Side-chain changes in a minibinder against an ankyrin repeat protein

The target is an ankyrin repeat-containing protein from Actinomycetes.

Target sequence: MTEIELSALREQAANGDSTALDLLIELAGERGDMDELRRLADNGSSDAADQLIELATELGDMNELRRLADNGNITAAEQLMELTEE

Starting binder sequence: SSPEEIRRRARELYRRGEVSKLEAAGLYYAEVFLQTGSMAAGFREAVEVYSEIEREFREPPEVLSVKDIFDVLRERRPEVYRRVEELRERRKRQ

The two are predicted to dock like this:
């Protein structure tokens, strides 16, 4: 998958194509692309936030989970507490 | 059938004029999705066959639209379209 195709997919998602957004999130999750997931979550995608939390939890990225929890994400706060109690 | 064999068949159908470039990509998407359960894999491979046709037949490059792929699925492989939609719905409930 080239950057040209990814840029086009991003544009399609930004134009409101919900299927393109779902696909972009799936691709980002497969590649472990935290920056892409963060960008999509910050732009309002709850699905991207869920994927970002899952990936951050797998990686032990407590800074990412804390940032999401500070922004009001309850799932991120719960995952952060579980990781710090273990 | 291997993904390479299916992709070759899609290009052959295009060469014969039996499908459009978009139909070839959409039908190949369906086969990859059935084998993998992955929307990402389906789309990556659809882009690949779309680009291969453009190169082989010296056509101007065009960006493959997700909407157009899914319109092909809805028209030509509605059972696959429903499975993709079911997967998307299941993920939103988790």
């Amino acid at each position: 998958m080239t950057e040209i195709e990814l840029s086009a997919l991003r544009e399609q998602a930004a134009n409101g194509d919900s299927t393109a957004l779902d696909l972009l999130i799936e691709l980002a999750g497969e590649r472990g692309d935290m920056d892409e997931l963060r960008r999509l979550a910050d732009n309002g995608s709850s699905d991207a936030a869920d994927q970002l939390i899952e990936l951050a939890t797998e990686l032990g990225d407590m800074n990412e989970l804390r940032r999401l929890a500070d922004n009001g994400n309850i799932t991120a706060a719960e995952q952060l507490m579980e990781l710090t109690e273990e | 059938s291997s993904p390479e064999e299916i992709r070759r068949r899609a290009r052959e159908l295009y060469r014969r004029g039996e499908v459009s470039k978009l139909e070839a990509a959409g039908l190949y998407y369906a086969e990859v999705f059935l084998q993998t359960g992955s929307m990402a894999a389906g789309f990556r491979e659809a882009v690949e066959v779309y680009s291969e046709i453009e190169r082989e037949f010296r056509e101007p490059p065009e960006v493959l639209s997700v909407k157009d792929i899914f319109d092909v699925l809805r028209e030509r492989r509605p059972e696959v379209y429903r499975r993709v939609e079911e997967l998307r719905e299941r993920r939103k409930r988790q």

All structures and binding effects described here are computed, and it would take experiments to confirm them.

The first mutant, Met39→Arg in the binder's third helix, scores below the starting design. Methionine rests against the target's Leu23, whereas arginine leaves that leucine to form a salt bridge with the target's Glu26. The binder's Arg88 also stops packing against target Thr19. A new charge pair apparently does not repay the lost packing, and the starting design remains the running best.

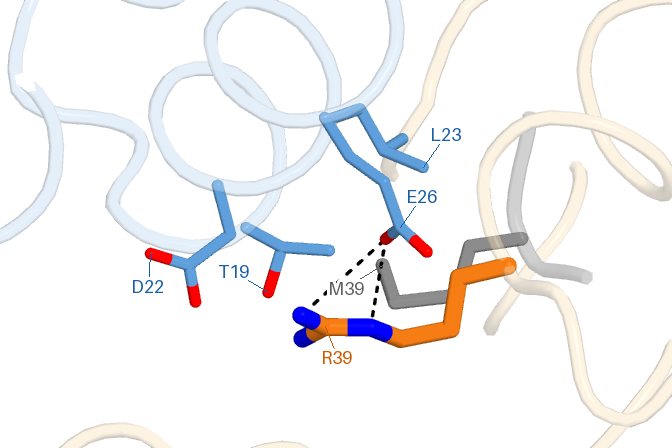
Met39→Arg near target Thr19, Asp22, Leu23 and Glu26, with the old side chain in gray, the new one in orange and target residues in blue. Throughout, dashed lines are the polar contacts of just the one model drawn; the text goes by what most predictions agree on, which may be fewer bonds.

Val49→Leu/Val63→Ile/Val66→Ile/Arg88→Glu is strongly disfavored by the calculation. Val49 has no lasting contact with the target, Val63 touches the target's Ala8, and Val66 lies against its Thr19 and Ala20. Arg88, in the fifth helix, hydrogen-bonds to target Ser18 and Thr19 and pairs with Asp22. Putting a negative charge near that aspartate is a plausible culprit, but the mutant cannot be placed reliably and the four effects cannot be separated.

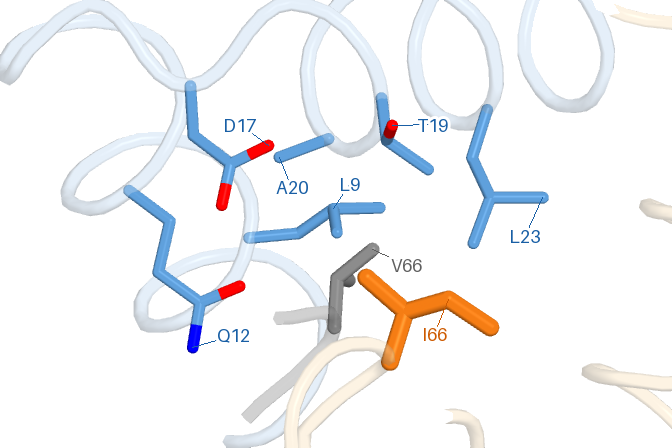
Val66→Ile with target Leu9, Gln12, Asp17, Thr19, Ala20 and Leu23.

Ala40→Trp, in the third helix, is predicted to destabilize the complex severely. Alanine fits against the target's Glu26 and Leu27, close enough for a backbone hydrogen bond to Glu26. No dependable arrangement emerges with tryptophan, probably because its large ring system has no room where the two helices meet.

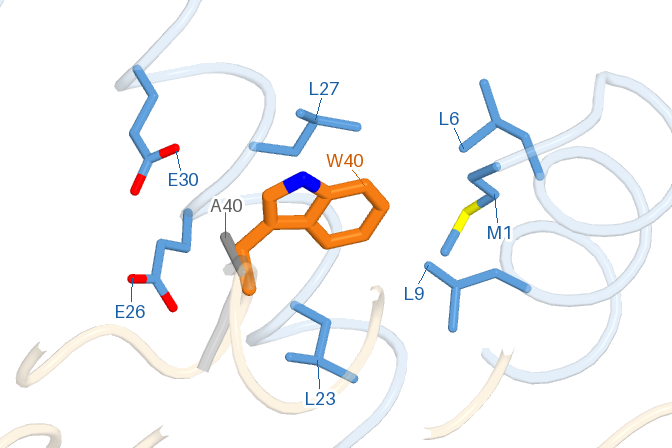
Ala40→Trp among target residues including Leu23, Glu26, Leu27 and Glu30.

For Val63→Tyr/Val66→His/Phe70→Ser/Arg88→Thr, the predicted effect is strongly negative. The original valines and phenylalanine cover the target's Ala8, Thr19 and Ala20, while the arginine reaches its Asp22. The replacements reshape that nonpolar surface, make it more polar and remove a positive charge. Any of these changes could contribute, and the modelled complex is too uncertain to say which.

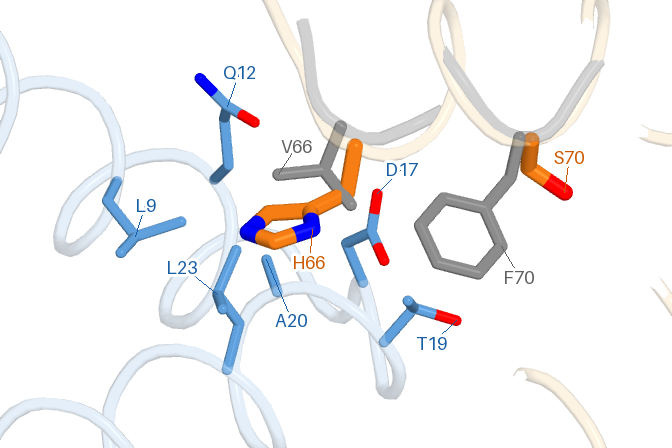
Val66→His and Phe70→Ser laid onto the earlier design's pose, near target Gln12, Thr19, Ala20 and Leu23.

Phe70→Tyr, in the fourth helix, is predicted to boost binding. Both rings lie against the target's Thr19, so the contacts do not explain the gain. Tyrosine keeps the aromatic surface and adds a hydroxyl, which may suit a partly polar neighbor such as threonine. Tyr70 is carried forward in the new running best.

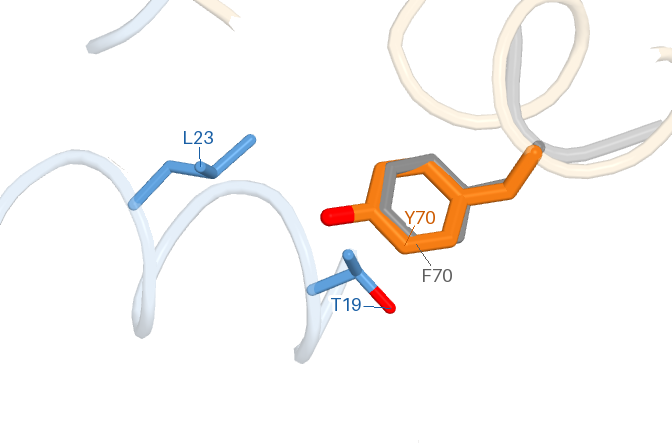
Phe70→Tyr beside target Thr19 and Leu23.

Arg88→Tyr scores far below the running best. Arginine's long, positively charged side chain serves three target residues, hydrogen-bonding to Ser18 and Thr19, leaning on Thr19 and forming a salt bridge with Asp22. The mutant has no trustworthy docked structure, but a neutral, rigid ring seems unlikely to reproduce that network.

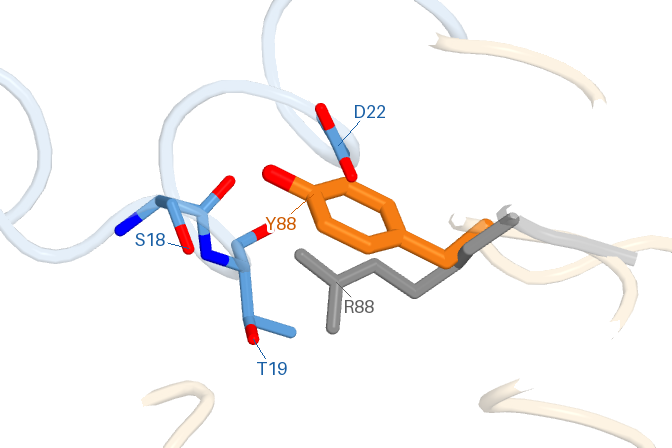
Arg88→Tyr laid onto the earlier design's pose, with target Ser18, Thr19 and Asp22.

One helical turn along, Lys92→Arg leaves predicted binding about the same. Lysine forms salt bridges with the target's Asp22 and Asp47, while arginine only grazes them. Loosening these pairs costs little, which suggests that they contribute little. The running best keeps Lys92.

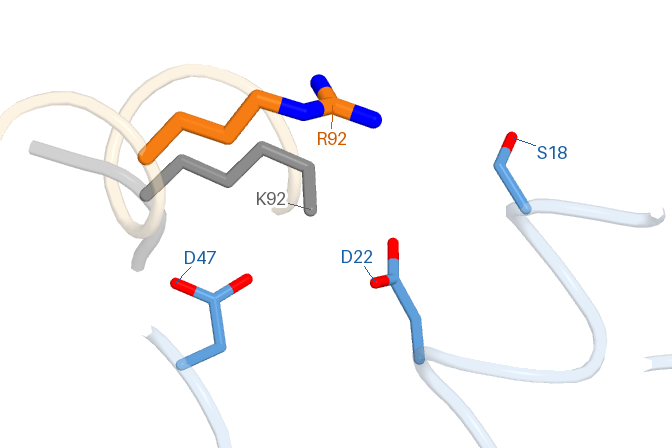
Lys92→Arg near target Ser18, Asp22 and Asp47.

Arg44→Glu reverses a charge in the third helix and scores about level with the running best. Arginine touches the target's Met1 and pairs with its Glu30. Glutamate sits near the like charge of Glu30, but keeps the Met1 contact, adds one with target Leu27 and pairs with target Arg31. Meanwhile the binder's Met39 shifts its packing from target Leu23 to Glu26. With both charges on offer here, the gains and losses may cancel. Arg44 stays.

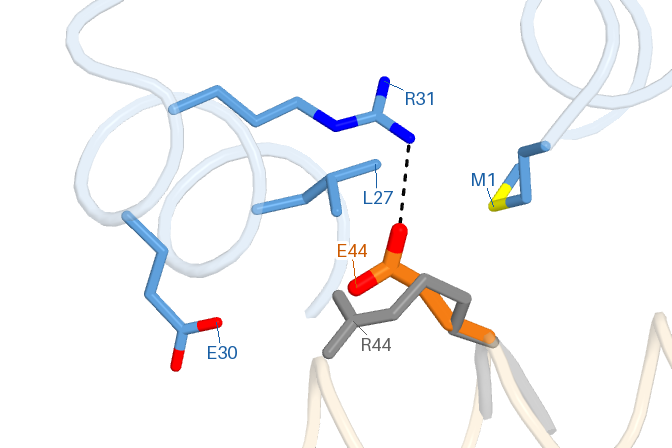
Arg44→Glu with target Met1, Leu27, Glu30 and Arg31.

The calculation heavily disfavors Ala40→Gly/Arg44→Leu/Val47→Leu/Ser65→Asp. Beforehand, Ala40 meets the target's Glu26 and Leu27, Arg44 its Met1 and Glu30, and Val47 its Glu5, while Ser65 in the binder's loop just brushes target Gln12. Glycine removes a packing methyl group and can loosen a helix, and leucine cannot make a salt bridge. With no reliable model of the complex, however, no single mutation can be blamed.

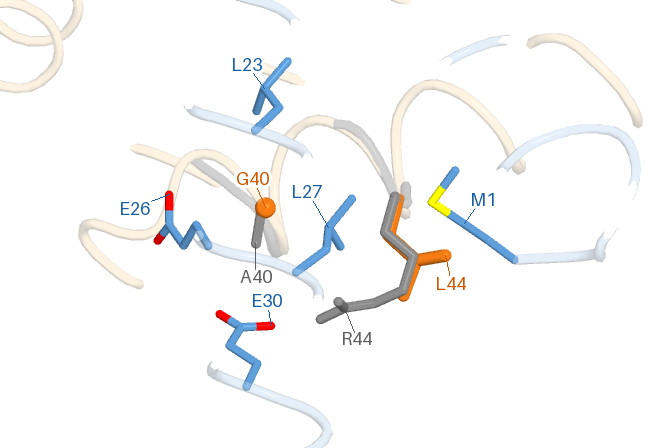
Arg44→Leu and Ala40→Gly laid onto the earlier design's pose, near target Met1, Glu26, Leu27 and Glu30.

Ala40→Glu is predicted to diminish binding sharply. In place of alanine's methyl group, it would push a longer, acidic side chain toward the target's Leu27 and negatively charged Glu26, and the binder finds no convincing placement. Repulsion may play a part, but since neutral tryptophan also fares badly, crowding is the simpler shared explanation.

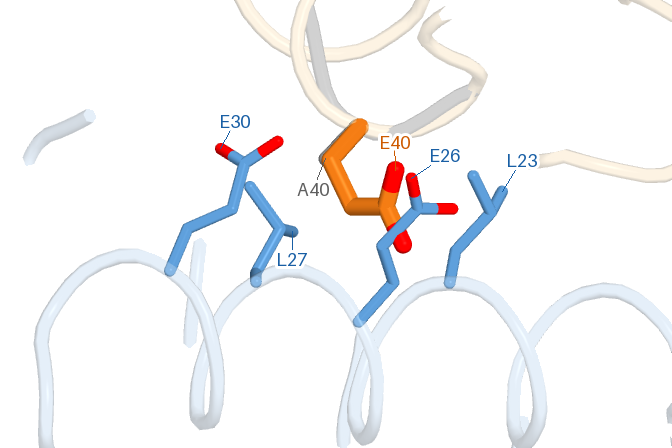
Ala40→Glu laid onto the earlier design's pose, with target Leu23, Glu26, Leu27 and Glu30.

Val66→Ile, in the fourth helix, is favored by the calculation. Valine touches the target's Thr19, Ala20 and Leu23 and makes a backbone hydrogen bond to its Gln12. Isoleucine retains only Ala20 and Leu23. Elsewhere, binder Val63 gains contact with target Glu5, and binder Arg88 loses its hydrogen bond to Thr19. The extra carbon may fill the nonpolar space more snugly, although the contacts alone do not show this. Ile66 joins the running best, and its earlier poor showing in combination probably reflects the accompanying mutations.

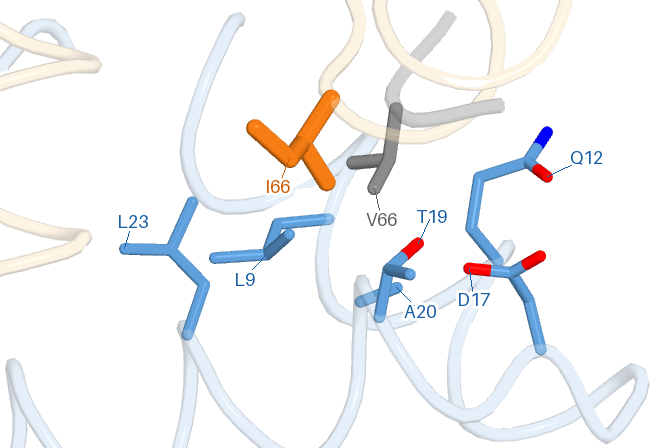
Val66→Ile among target Leu9, Gln12, Asp17, Thr19, Ala20 and Leu23.

With Lys92→Met, the predicted effect is roughly neutral. The salt bridge to the target's Asp22 gives way to uncharged contact with its Asp22 and Asp47. Other binder residues may compensate: Ile66 reaches target Thr19, Arg88 settles against Asp22, and Arg91 pairs with target Glu26. A charge at position 92 looks dispensable, but the mutation is not adopted.

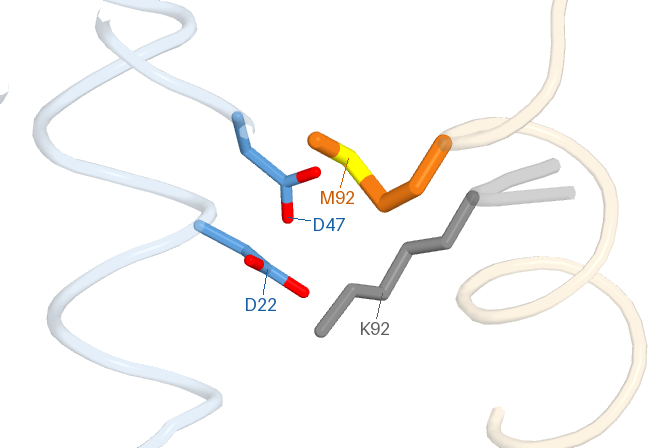
Lys92→Met beside target Asp22 and Asp47.

Ile66→Lys is predicted to destabilize the complex greatly. Isoleucine sits on the target's Ala20 and Leu23, neither of which has a side chain that can satisfy a charge. The lysine mutant yields no well-defined complex, consistent with the cost of stripping water from a charged amino group to bury it on a hydrophobic patch.

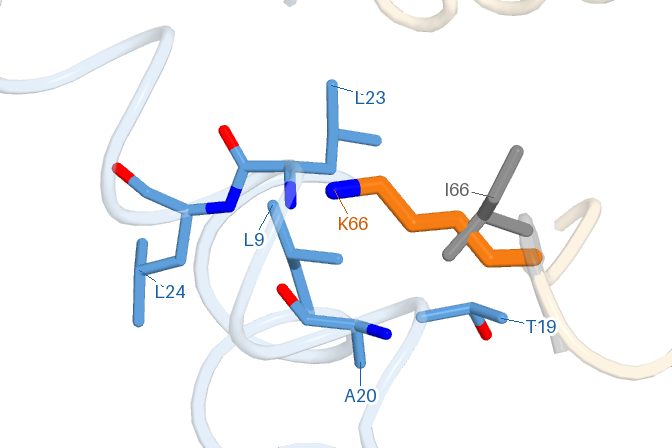
Ile66→Lys laid onto the earlier design's pose, near target Leu9, Thr19, Ala20, Leu23 and Leu24.

Phe43→Arg/Arg44→Lys/Ile66→Val/Tyr70→Phe scores far below the running best. It undoes the two adopted mutations, shortens the side chain that pairs with the target's Glu30, and puts a charge where the Phe43 ring, in the third helix, meets the target's Met1 and Leu23. Losing that hydrophobic contact is a reasonable suspect, though it is not tested alone and the mutant's placement is uncertain.

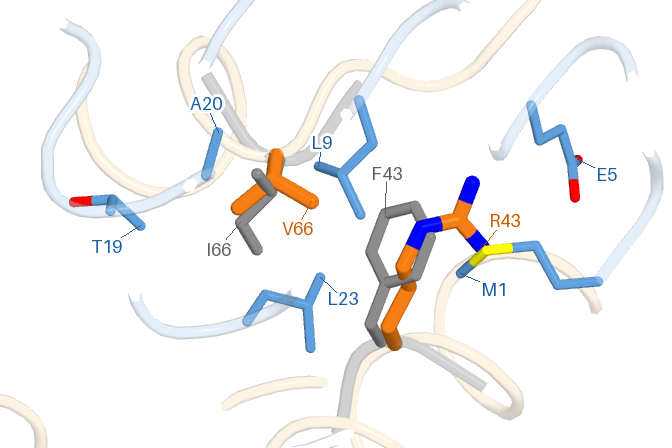
Ile66→Val and Phe43→Arg with target Met1, Glu5, Leu9, Thr19, Ala20 and Leu23.

Met39→Arg, now made alongside Tyr70 and Ile66, has a strongly negative predicted effect. Here methionine spreads across the target's Thr19, Asp22 and Leu23. Arginine keeps the backbone hydrogen bond to target Glu26 and adds a salt bridge to it, but gives up all of that packing. Binder Ala40 also loses its backbone bond to Glu26, and binder Arg88 its packing against Thr19. In both backgrounds, covering this surface seems to matter more than matching the nearby charge.

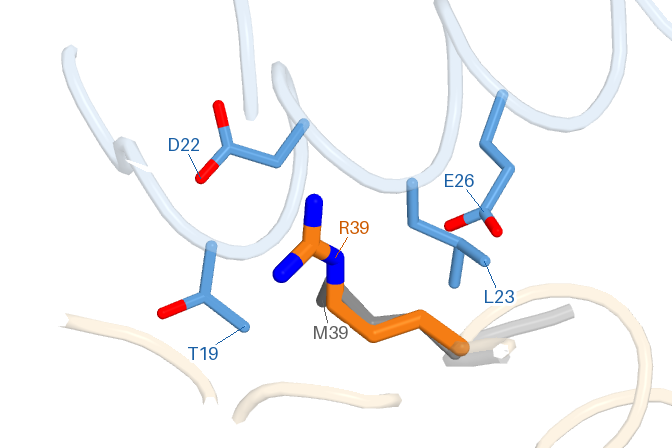
Met39→Arg facing target Thr19, Asp22, Leu23 and Glu26.

The calculation neither favors nor disfavors Lys67→Arg, in the fourth helix. Lysine lies along the target's Gln12 and its loop residue Asp17. Arginine leaves Gln12, adds a salt bridge with Asp17 and hydrogen-bonds to target Thr19. The binder's Ile66 and Arg88 also gain contacts with Thr19, while its Ala40 loses the backbone bond to target Glu26. The new polar interactions may do little more than replace those with water, and Lys67 is retained.

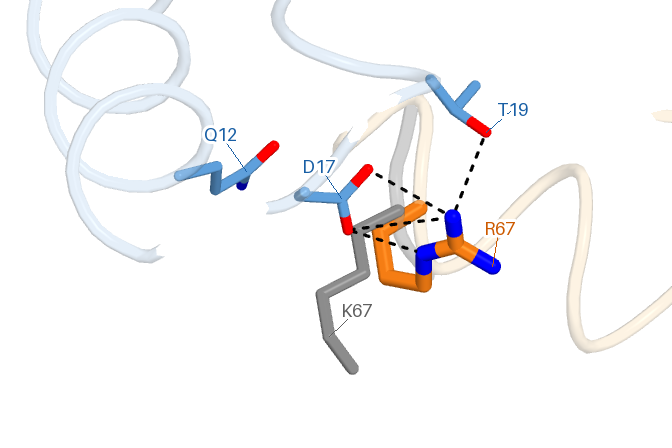
Lys67→Arg near target Gln12, Asp17 and Thr19.

Phe43→Tyr/Phe57→Ala/Lys67→Pro/Val80→Ile scores above the running best. Tyr43 touches the target's Met1 and Leu23 just as phenylalanine does, and Pro67 preserves the contacts with its Gln12 and Asp17. Binder positions 57 and 80, in the third and fifth helices, make no persistent target contact before or after. The contacts therefore leave the gain unexplained. Proline might steady the beginning of the fourth helix, but no mutation can be credited individually, and all four are carried forward.

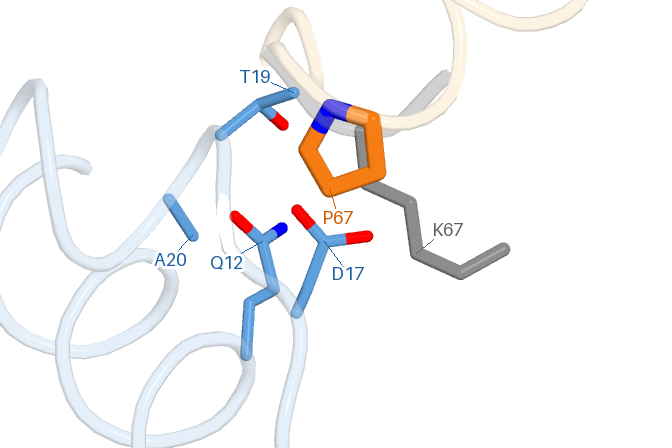
Lys67→Pro with target Gln12, Asp17, Thr19 and Ala20.

Arg88→Leu is predicted to diminish binding. Arginine rests on the target's Thr19 and pairs with its Asp22, whereas the shorter, uncharged leucine holds on to neither. Binder Arg91 gains a salt bridge with target Glu26, but binder Ala40 loses its backbone bond to that residue. Together with the tyrosine result, this suggests that position 88 benefits from both reach and positive charge.

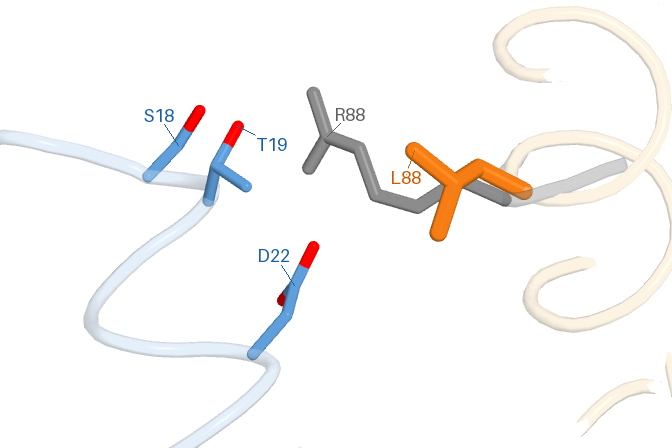
Arg88→Leu beside target Ser18, Thr19 and Asp22.

Met39→Arg/Arg44→Asn/Ile66→Asn/Pro67→Asn is strongly disfavored by the calculation. Polar groups replace the methionine and isoleucine that cover the target's Leu23, and the side chains contacting its Glu30, Gln12 and Asp17 change too. No credible bound arrangement results. That agrees with the single mutants that put charges at positions 39 and 66, although each mutation's share here is unknown.

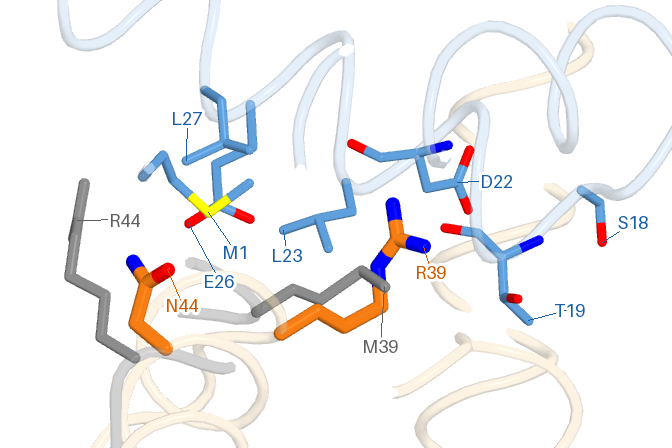
Met39→Arg and Arg44→Asn laid onto the earlier design's pose, near target residues including Met1, Asp22, Leu23 and Glu26.

The best design overall carries Phe43→Tyr/Phe57→Ala/Val66→Ile/Lys67→Pro/Phe70→Tyr/Val80→Ile. It scores far above the starting design, and its interface is predicted with confidence.

Final binder sequence: SSPEEIRRRARELYRRGEVSKLEAAGLYYAEVFLQTGSMAAGYREAVEVYSEIEREAREPPEVLSIPDIYDVLRERRPEIYRRVEELRERRKRQ

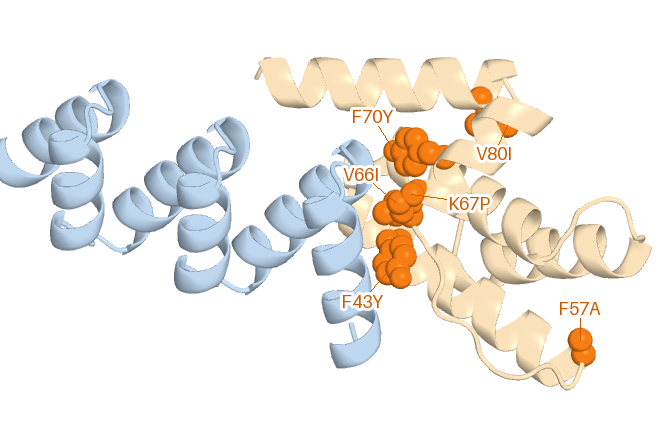
The whole final complex, with the target in pale blue, the binder in pale orange and side chains that differ from the start as orange spheres.

Against this target, the predictions favor a binder that covers the helical surface around Thr19, Ala20, Leu23 and Leu27 with well-fitted, uncharged side chains. On the binder, that means methionine at 39, isoleucine in preference to valine at 66, and tyrosine in preference to phenylalanine at 70. Position 40 calls for a small alanine, which lets the backbone approach the target's Glu26. An aromatic ring at 43 over target Met1 and Leu23, and proline at 67 beside target Gln12 and Asp17, also fit, though the evidence for them comes from combined mutations.

Among the binder's charges, the predictions most clearly favor Arg88, which reaches the target's Thr19 and Asp22. Positions 44 and 92 are more forgiving, accepting glutamate and methionine respectively, and an added salt bridge at 67 brings no predicted gain. The changes to avoid are bulk at 40, a charge at 39 or 66, and loss of the arginine at 88. In particular, the calculations disfavor giving up packing on the target's Leu23 at position 39 in exchange for a salt bridge.